Interviewer: The target is GDSL esterase/lipase At5g45960-like from Rhododendron vialii, possibly just one domain of it. Which surface does our nanobody cover?

Target: MVRTPKEGLWVQGARKFAVNGLPPLGCIPIGITKLPPNPENTKPVKNSKCKCLEYVNDISQEFNSLLQEKLQDLESILSETKIAYIDFEESLLDAIQNPNSYGFNEVNKGCCGTGLTEIGINRTGTTPICVDASKYVFWDAAHPTEKTNEIIFTSNLPAIDDLIGN

Starting nanobody: QVQLQESGGGLVQAGGSLRLSCAASGSLLSFNIMGWYRQAPGKQRELVAAISREGIIKYANSVKGRFTISRDNAANTVYLQMNSLKPEDTAVYYCNVKNFTEFGGLSSYWGQGTQVTVSS

A model of the two together, with the target as the first chain:
């Protein structure tokens, strides 16, 4: 969906929408790397235990709450429209907080490069890549690995199945 | 064009076992999620088990401990080992495969279903 009549994404195939929530932005490696620590920064950002920037997570959480409310309202108003909310926040937090349950051993940085600042698809032969991406929550400083995306979508199967039905 | 070929259904006594398999053809890439759903008469279709390409598994509570899902990514095939079967497991079992794209696309394909009947 992009425009009023011509911008509207309405066409036959646009009655079912999956809308991804924001991830917990305070847990994204580039956010942790680039954003200022809170004035109360004696808390865990420096600890090896991967503490997220809570003030940033509060922002993404509030956005997601409002988004869900607006999607419910929109679905109730638009006839023949179904909208599924995909909860990236809860699923990603679960993976970061319970890494052993998923076989992860790195939740603080991406597999690509240092994992703290690298973003994008520029793959050169010189950019180091970790040995096994399936042990990493993040592929680079901003993007989940395939395994992490599969965790998110598998946990959201009820919403996805309800959306696509049969 | 994706085609799903299911096998392994049938009639079995309570306490018995069956193994379902579903081979997917018509796709060059393995599917992100493969799984089994079931529908008993008069009920909605429900998830039984799903397994991702990277091995993430979800089971319905009613089958946990009795059913085991697995997949062979090279063969594009998903399996469901059903042990300790109960009459309540009687249903048509459907294979489902899903892919997700970077642009938010979702594809989902269903098999035709195979009957599983558990006699008491």
């Amino acid at each position: 969906m992009v425009r009023t009549p011509k911008e509207g994404l309405w066409v036959q195939g646009a009655r079912k929408f999956a809308v991804n929530g924001l991830p917990p932005l305070g847990c994204i490696p580039i956010g942790i790397t680039k954003l200022p620590p809170n004035p109360e920064n004696t808390k865990p950002v420096k600890n090896s235990k991967c503490k997220c920037l809570e003030y940033v997570n509060d922002i993404s959480q509030e956005f997601n709450s409002l988004l869900q409310e607006k999607l419910q309202d929109l679905e109730s108003i638009l006839s023949e429209t179904k909208i599924a909310y995909i909860d990236f926040e809860e699923s990603l937090l679960d993976a970061i907080q319970n890494p052993n349950s998923y076989g992860f051993n790195e939740v603080n940085k991406g597999c690509c490069g240092t994992g703290l600042t690298e973003i994008g698809i520029n793959r050169t032969g010189t950019t180091p890549i970790c040995v096994d991406a399936s042990k990493y929550v993040f592929w680079d400083a901003a993007h989940p690995t395939e395994k992490t995306n599969e965790i998110i979508f598998t946990s959201n199967l009820p919403a996805i199945d309800d959306l696509i039905g049969n | 064009q994706v085609q799903l070929q299911e096998s392994g259904g049938g009639l079995v006594q309570a306490g018995g076992s069956l193994r379902l398999s579903c081979a997917a053809s018509g796709s060059l890439l393995s599917f992100n999620i493969m799984g089994w759903y079931r529908q008993a008469p008069g009920k909605q279709r429900e998830l039984v088990a799903a397994i991702s390409r990277e091995g993430i598994i979800k089971y319905a509570n009613s089958v946990k401990g009795r059913f085991t899902i697995s997949r062979d990514n090279a063969a594009n095939t998903v399996y469901l080992q059903m042990n300790s079967l109960k009459p309540e497991d009687t249903a048509v079992y459907y294979c489902n495969v899903k892919n997700f794209t970077e642009f938010g696309g979702l594809s989902s394909y269903w098999g035709q279903g195979t009957q599983v009947t558990v006699s008491s």

Designer: Mostly a helical stretch near the C-terminus, from Glu146 to the terminal Asn166. Acidic residues flank a hydrophobic strip that includes Phe153, Leu157 and Ile160. Numbering is sequential along each chain, not an antibody scheme. All structures and binding changes here come from computer prediction, not laboratory measurement.

Interviewer: What does the nanobody mutation Ile56Thr do in CDR2?

Designer: It is expected to reduce affinity. Isoleucine rests against the target's Lys147, Ile151 and Thr154, while threonine reaches only the latter two. A smaller, more polar side chain probably covers this patch less well. The starting sequence remains the working design.

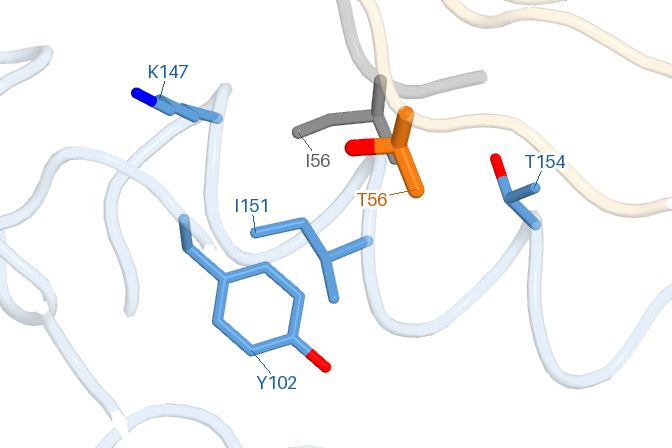
Ile56Thr near target Lys147, Ile151 and Thr154, with the old side chain gray, the new one orange and target residues blue. Throughout, dashed lines are the polar contacts of just the one model drawn; only those that persist from model to model count as bonds in the text.

Interviewer: And Ala50Leu/Ser108Lys, in CDR2 and CDR3?

Designer: Predicted affinity falls sharply. The original small residues only graze the target, Ala50 at Leu157 and Ser108 at Ile164, and the variant has no reliable docked position. Crowding is plausible, but either mutation could be responsible.

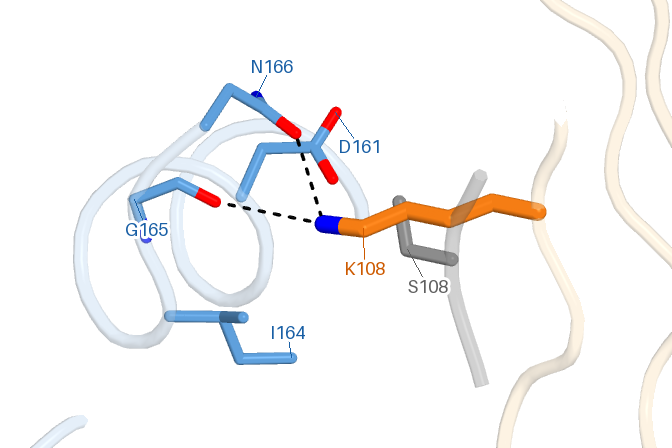
Ser108Lys beside target Asp161, Ile164, Gly165 and Asn166.

Interviewer: How about Ala50Lys/Leu106Pro?

Designer: This variant is predicted to bind far more weakly, again without a trustworthy placement. Lysine may put a charge beside the target's hydrophobic Leu157, while proline constrains CDR3 where leucine meets the target's Ile164. Both pairs are dropped.

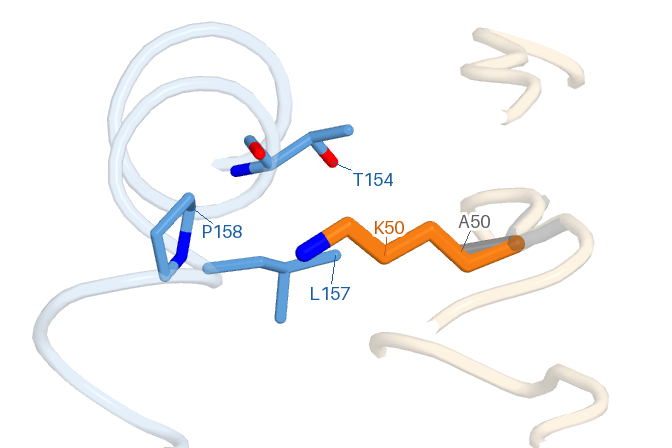
Ala50Lys overlaid on the earlier pose, near target Thr154, Leu157 and Pro158.

Interviewer: What happens with Ile33Pro/Ser52Asp?

Designer: The predicted effect is strongly negative, so we discard it. Ile33 in CDR1 normally lies against the target's Phe153 and Leu157, and Ser52 in CDR2 hydrogen-bonds to its Glu150. The variant's position is uncertain, but proline could distort CDR1 and aspartate could repel that glutamate.

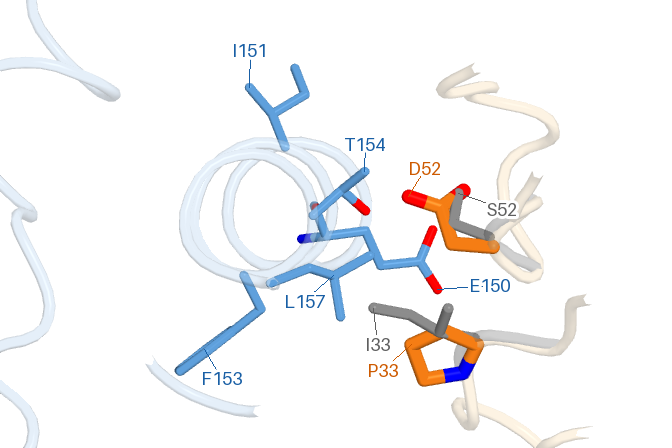
Ile33Pro/Ser52Asp overlaid on the earlier pose, near target Glu150, Phe153 and Leu157.

Interviewer: And Asn32Ser/Ser52Pro, in the same two loops?

Designer: The pair is predicted to diminish binding and is set aside. Ser32 sits closer against the target's Glu150 than asparagine does, and the nanobody's Arg53 gains a salt bridge there. However, Pro52, though touching Glu150 and Thr154, cannot donate serine's hydrogen bond, and the nanobody's Glu54 loses its backbone bond to Glu150. Those losses may outweigh the gains.

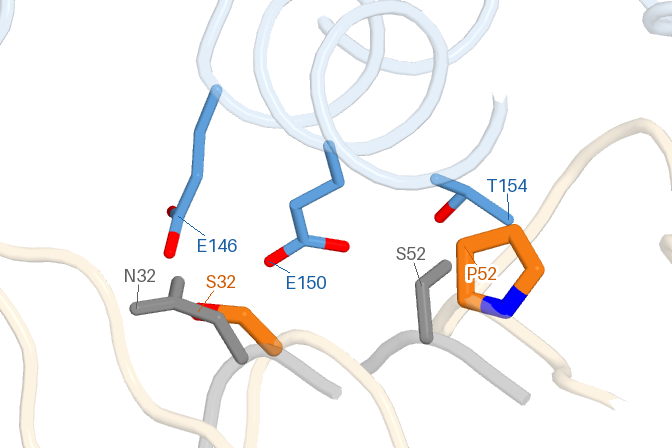
Asn32Ser/Ser52Pro beside target Glu146, Glu150 and Thr154.

Interviewer: What about Glu54Arg/Lys58Phe in CDR2?

Designer: Predicted affinity is about the same. Arg54 replaces a like-charge encounter with the target's Glu146 by salt bridges to Glu146 and Glu150, while Phe58 trades the target's Thr154 for Pro158. But the nanobody's Arg53 loses its own bridge and Leu106 leaves the target's Ile164, so the changes may cancel. We keep the starting sequence.

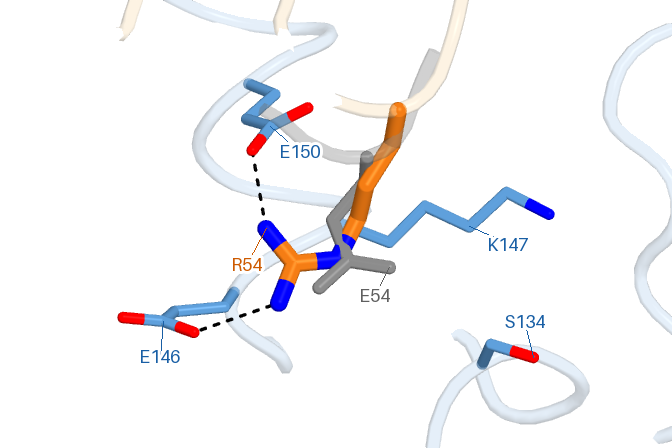
Glu54Arg near target Glu146, Lys147 and Glu150.

Interviewer: What does Leu106Tyr do in CDR3?

Designer: It is expected to enhance affinity. Leucine touches only the target's Ile164, whereas tyrosine reaches Ala18, Phe153 and Ile160. The larger ring presumably covers more hydrophobic surface. This becomes the working design.

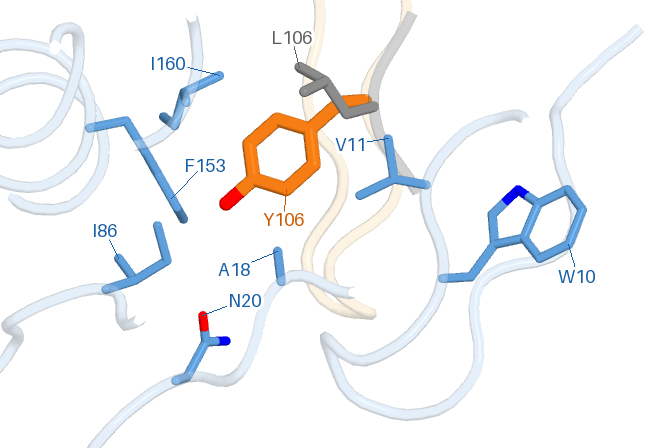
Leu106Tyr near target Ala18, Phe153 and Ile160.

Interviewer: And Phe31Leu/Arg53Gly, in CDR1 and CDR2?

Designer: The variant is predicted to bind more tightly, and both mutations carry forward. Phe31 has no consistent contact, but Leu31 nestles against the target's Asn149, Glu150 and Phe153. Gly53 gives up the salt bridge to the target's Glu146 and merely brushes Glu150. The whole nanobody shifts, bringing its Ile33 against the target's Leu157, so the benefit may lie in the new fit rather than either residue alone.

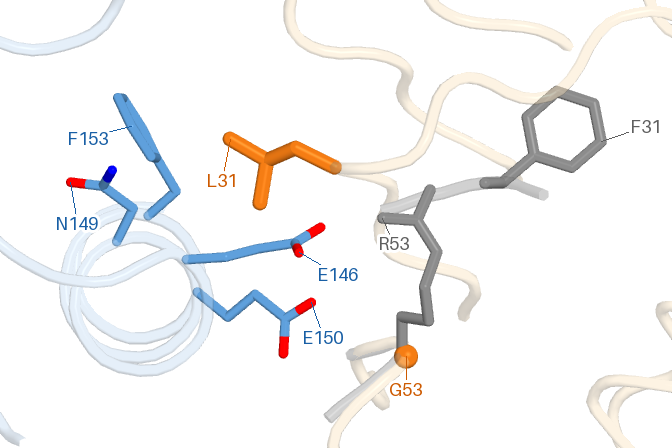
Phe31Leu/Arg53Gly near target Glu146, Asn149, Glu150 and Phe153, with the old binder overlaid on the new pose.

Interviewer: How does Ile56Lys/Lys98Tyr fare?

Designer: Predicted affinity drops steeply, and we reject it. In the working design, Ile56 touches the target's Tyr102, Lys147, Ile151 and Thr154, while Lys98 in CDR3 lies along Leu157 and Ile160 and forms a salt bridge with Asp161. No dependable arrangement emerges for the variant. Putting a charge near Lys147 could hurt, as could removing the bridge.

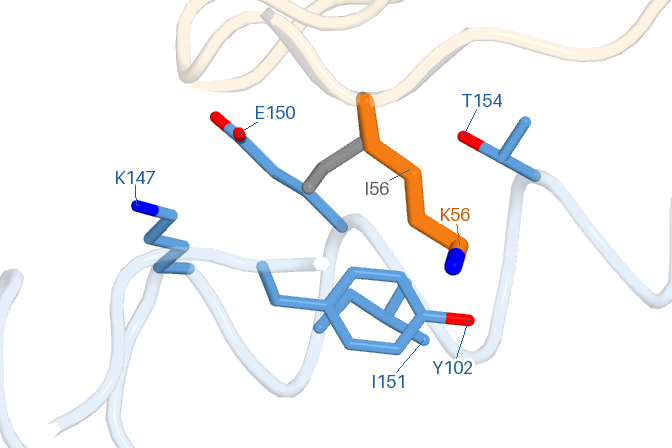
Ile56Lys overlaid on the earlier pose, near target Tyr102, Lys147, Ile151 and Thr154.

Interviewer: And Ile56His/Thr101Trp?

Designer: This pair is expected to reduce affinity greatly and is not kept. His56 retains the target's Tyr102, Ile151 and Thr154 but loses Lys147. Neither residue at CDR3 position 101 makes lasting contact. Elsewhere, the nanobody's Tyr106 leaves the target's Ala18 and Phe153, and its Arg45 loses a backbone hydrogen bond to Asn166. The disturbance spreads widely, and I cannot assign it to one mutation.

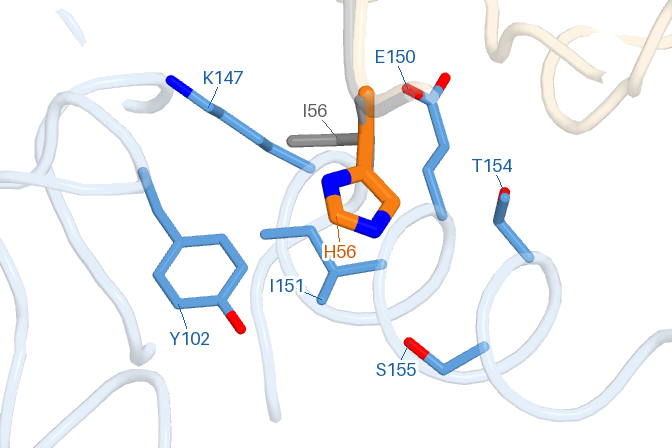
Ile56His among target Tyr102, Lys147, Ile151 and Thr154.

Interviewer: What about Glu54His/Tyr106Leu?

Designer: Together they are predicted to boost binding, giving a new working design. His54 removes the like charge near the target's Glu146, lies against Glu146, Lys147 and Glu150, and adds a hydrogen bond to Glu150 while keeping the backbone one. Leu106 gives up tyrosine's contacts and returns to the target's Ile164. The nanobody's Tyr37 gains contact with Asn166, while its Ile33 loses Leu157. Since tyrosine is favored over leucine in the earlier comparison, histidine is the likelier contributor, though no variant tests it alone.

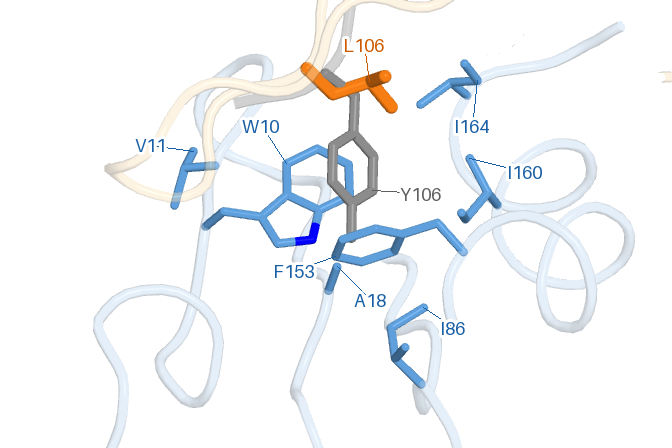
Tyr106Leu near target Ala18, Phe153, Ile160 and Ile164.

Interviewer: And Lys58Arg/Gly104Ala?

Designer: The predicted effect is neutral, so the working design stands. Arg58 keeps the target's Pro158 and swaps contact with Thr154 for a hydrogen bond to the Ser155 backbone, apparently an even trade. CDR3 position 104 has no stable contact before or after.

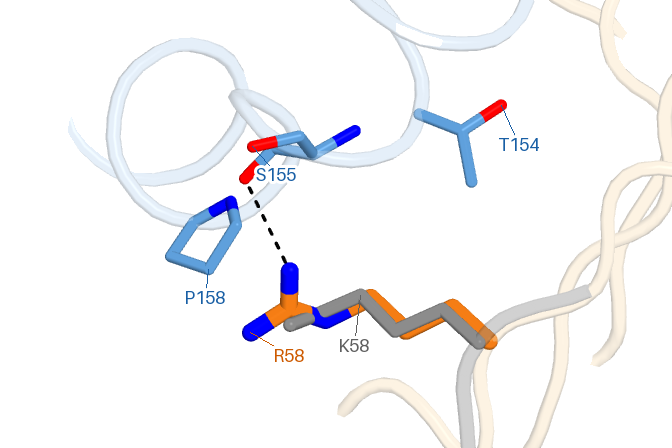
Lys58Arg beside target Thr154, Ser155 and Pro158.

Interviewer: What does Gly53Arg do?

Designer: Predicted affinity barely moves, and glycine stays. Arginine restores the salt bridge to the target's Glu146, where glycine only skims Glu150. An exposed bridge may gain little over the same charges interacting with water. It also suggests that removing arginine does not by itself explain the Phe31Leu/Arg53Gly result.

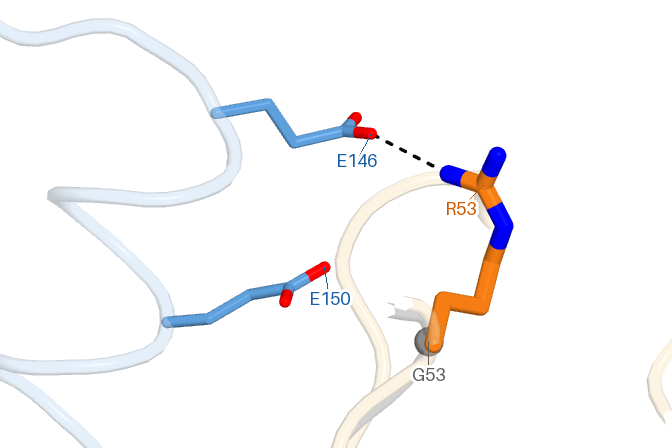
Gly53Arg near target Glu146 and Glu150.

Interviewer: How about Leu106Ser?

Designer: It is predicted to bind about as tightly, and we retain leucine. Serine exchanges packing against the target's Ile164 for glancing contacts with Trp10, Ile160 and Ile164, while the nanobody's Phe103 gains a backbone hydrogen bond to the target's Asn20. The loop may adjust to compensate.

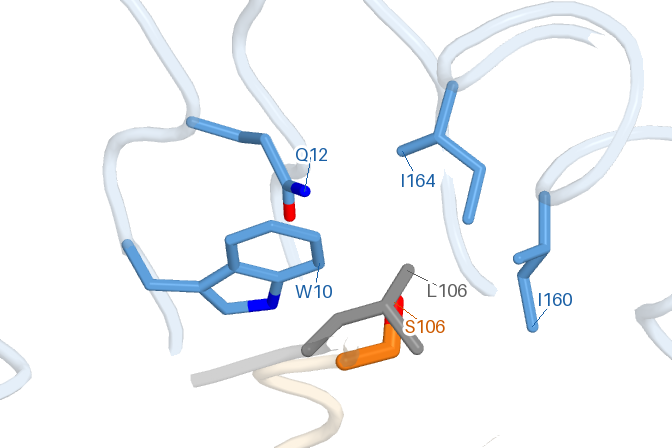
Leu106Ser near target Trp10, Ile160 and Ile164.

Interviewer: And Leu31Phe/Gly104Arg?

Designer: No real change in affinity is expected, so neither is adopted. Phenylalanine now covers the same target residues as leucine: Glu146, Asn149, Glu150 and Phe153. Arg104 finds no regular partner, and the nanobody's Ser30 loses its hydrogen bond to Glu146. In this setting, either hydrophobic residue seems to serve at position 31.

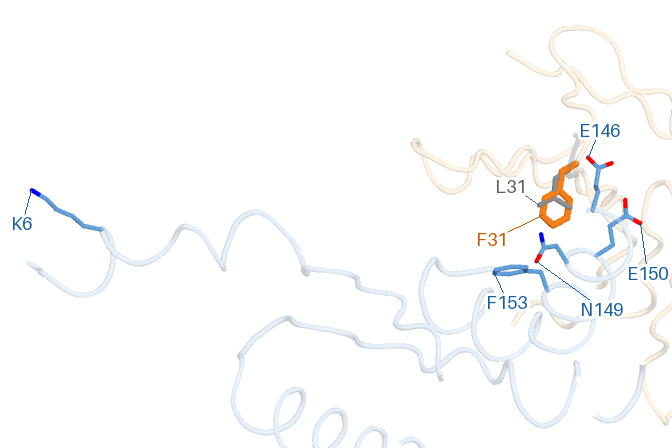
Leu31Phe against target Glu146, Asn149, Glu150 and Phe153.

Interviewer: What does Lys58Thr do?

Designer: It leaves predicted binding essentially unchanged, and lysine stays. Threonine keeps the target's Thr154 but loses Pro158, suggesting that neither that contact nor the positive charge matters much.

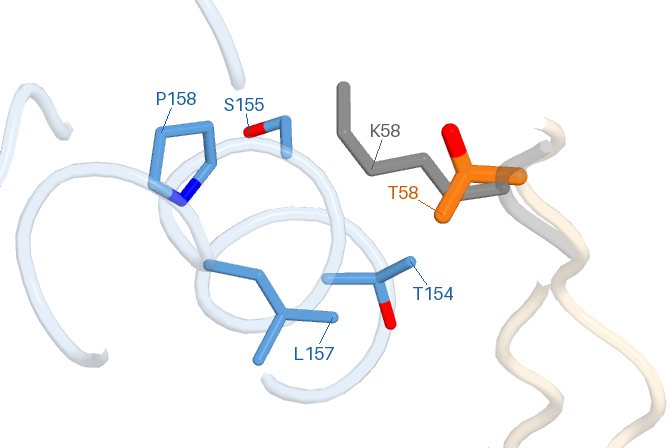
Lys58Thr near target Thr154 and Pro158.

Interviewer: Which design comes out best overall?

Designer: The one carrying Phe31Leu/Arg53Gly/Glu54His, with position 106 back at its original leucine. It is predicted to bind far more tightly than the start, with a confidently modelled interface.

Final nanobody: QVQLQESGGGLVQAGGSLRLSCAASGSLLSLNIMGWYRQAPGKQRELVAAISGHGIIKYANSVKGRFTISRDNAANTVYLQMNSLKPEDTAVYYCNVKNFTEFGGLSSYWGQGTQVTVSS

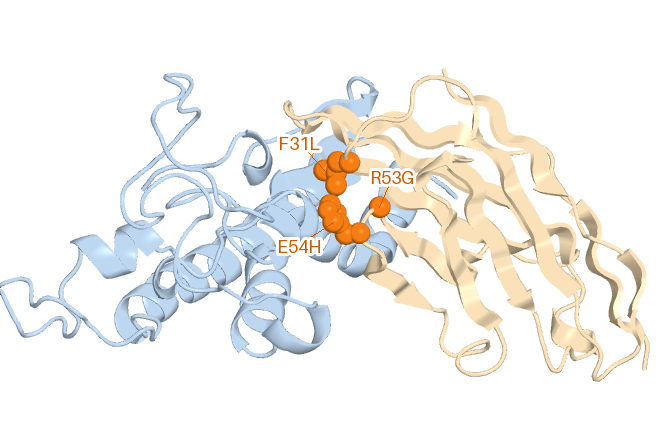
The final complex, with the target pale blue, the binder pale orange and side chains that differ from the start as orange spheres.

Interviewer: So what does this target want from a binder?

Designer: The predictions favor hydrophobic cover along the helical stretch, with polar partners at both ends. Binder Leu31, Ile33 and Phe100 surround the target's Phe153, and Ile56 covers Tyr102, Ile151 and Thr154. At one end, binder Ser30, Ser52 and His54 hydrogen-bond to Glu146 or Glu150. At the other, Lys98 and framework Tyr37 engage Asp161, while framework Arg45 and Trp110 meet Asn166. Binder positions 53, 58, 104 and 106 look more tolerant, and extra salt bridges bring no clear predicted gain.

The predictions argue against polar replacements for Ile56. They also advise caution with enlarging Ala50, putting proline at 33 or 52, placing an acid at 52 beside the target's Glu150, or removing Lys98, although each of those warnings rests on paired mutations.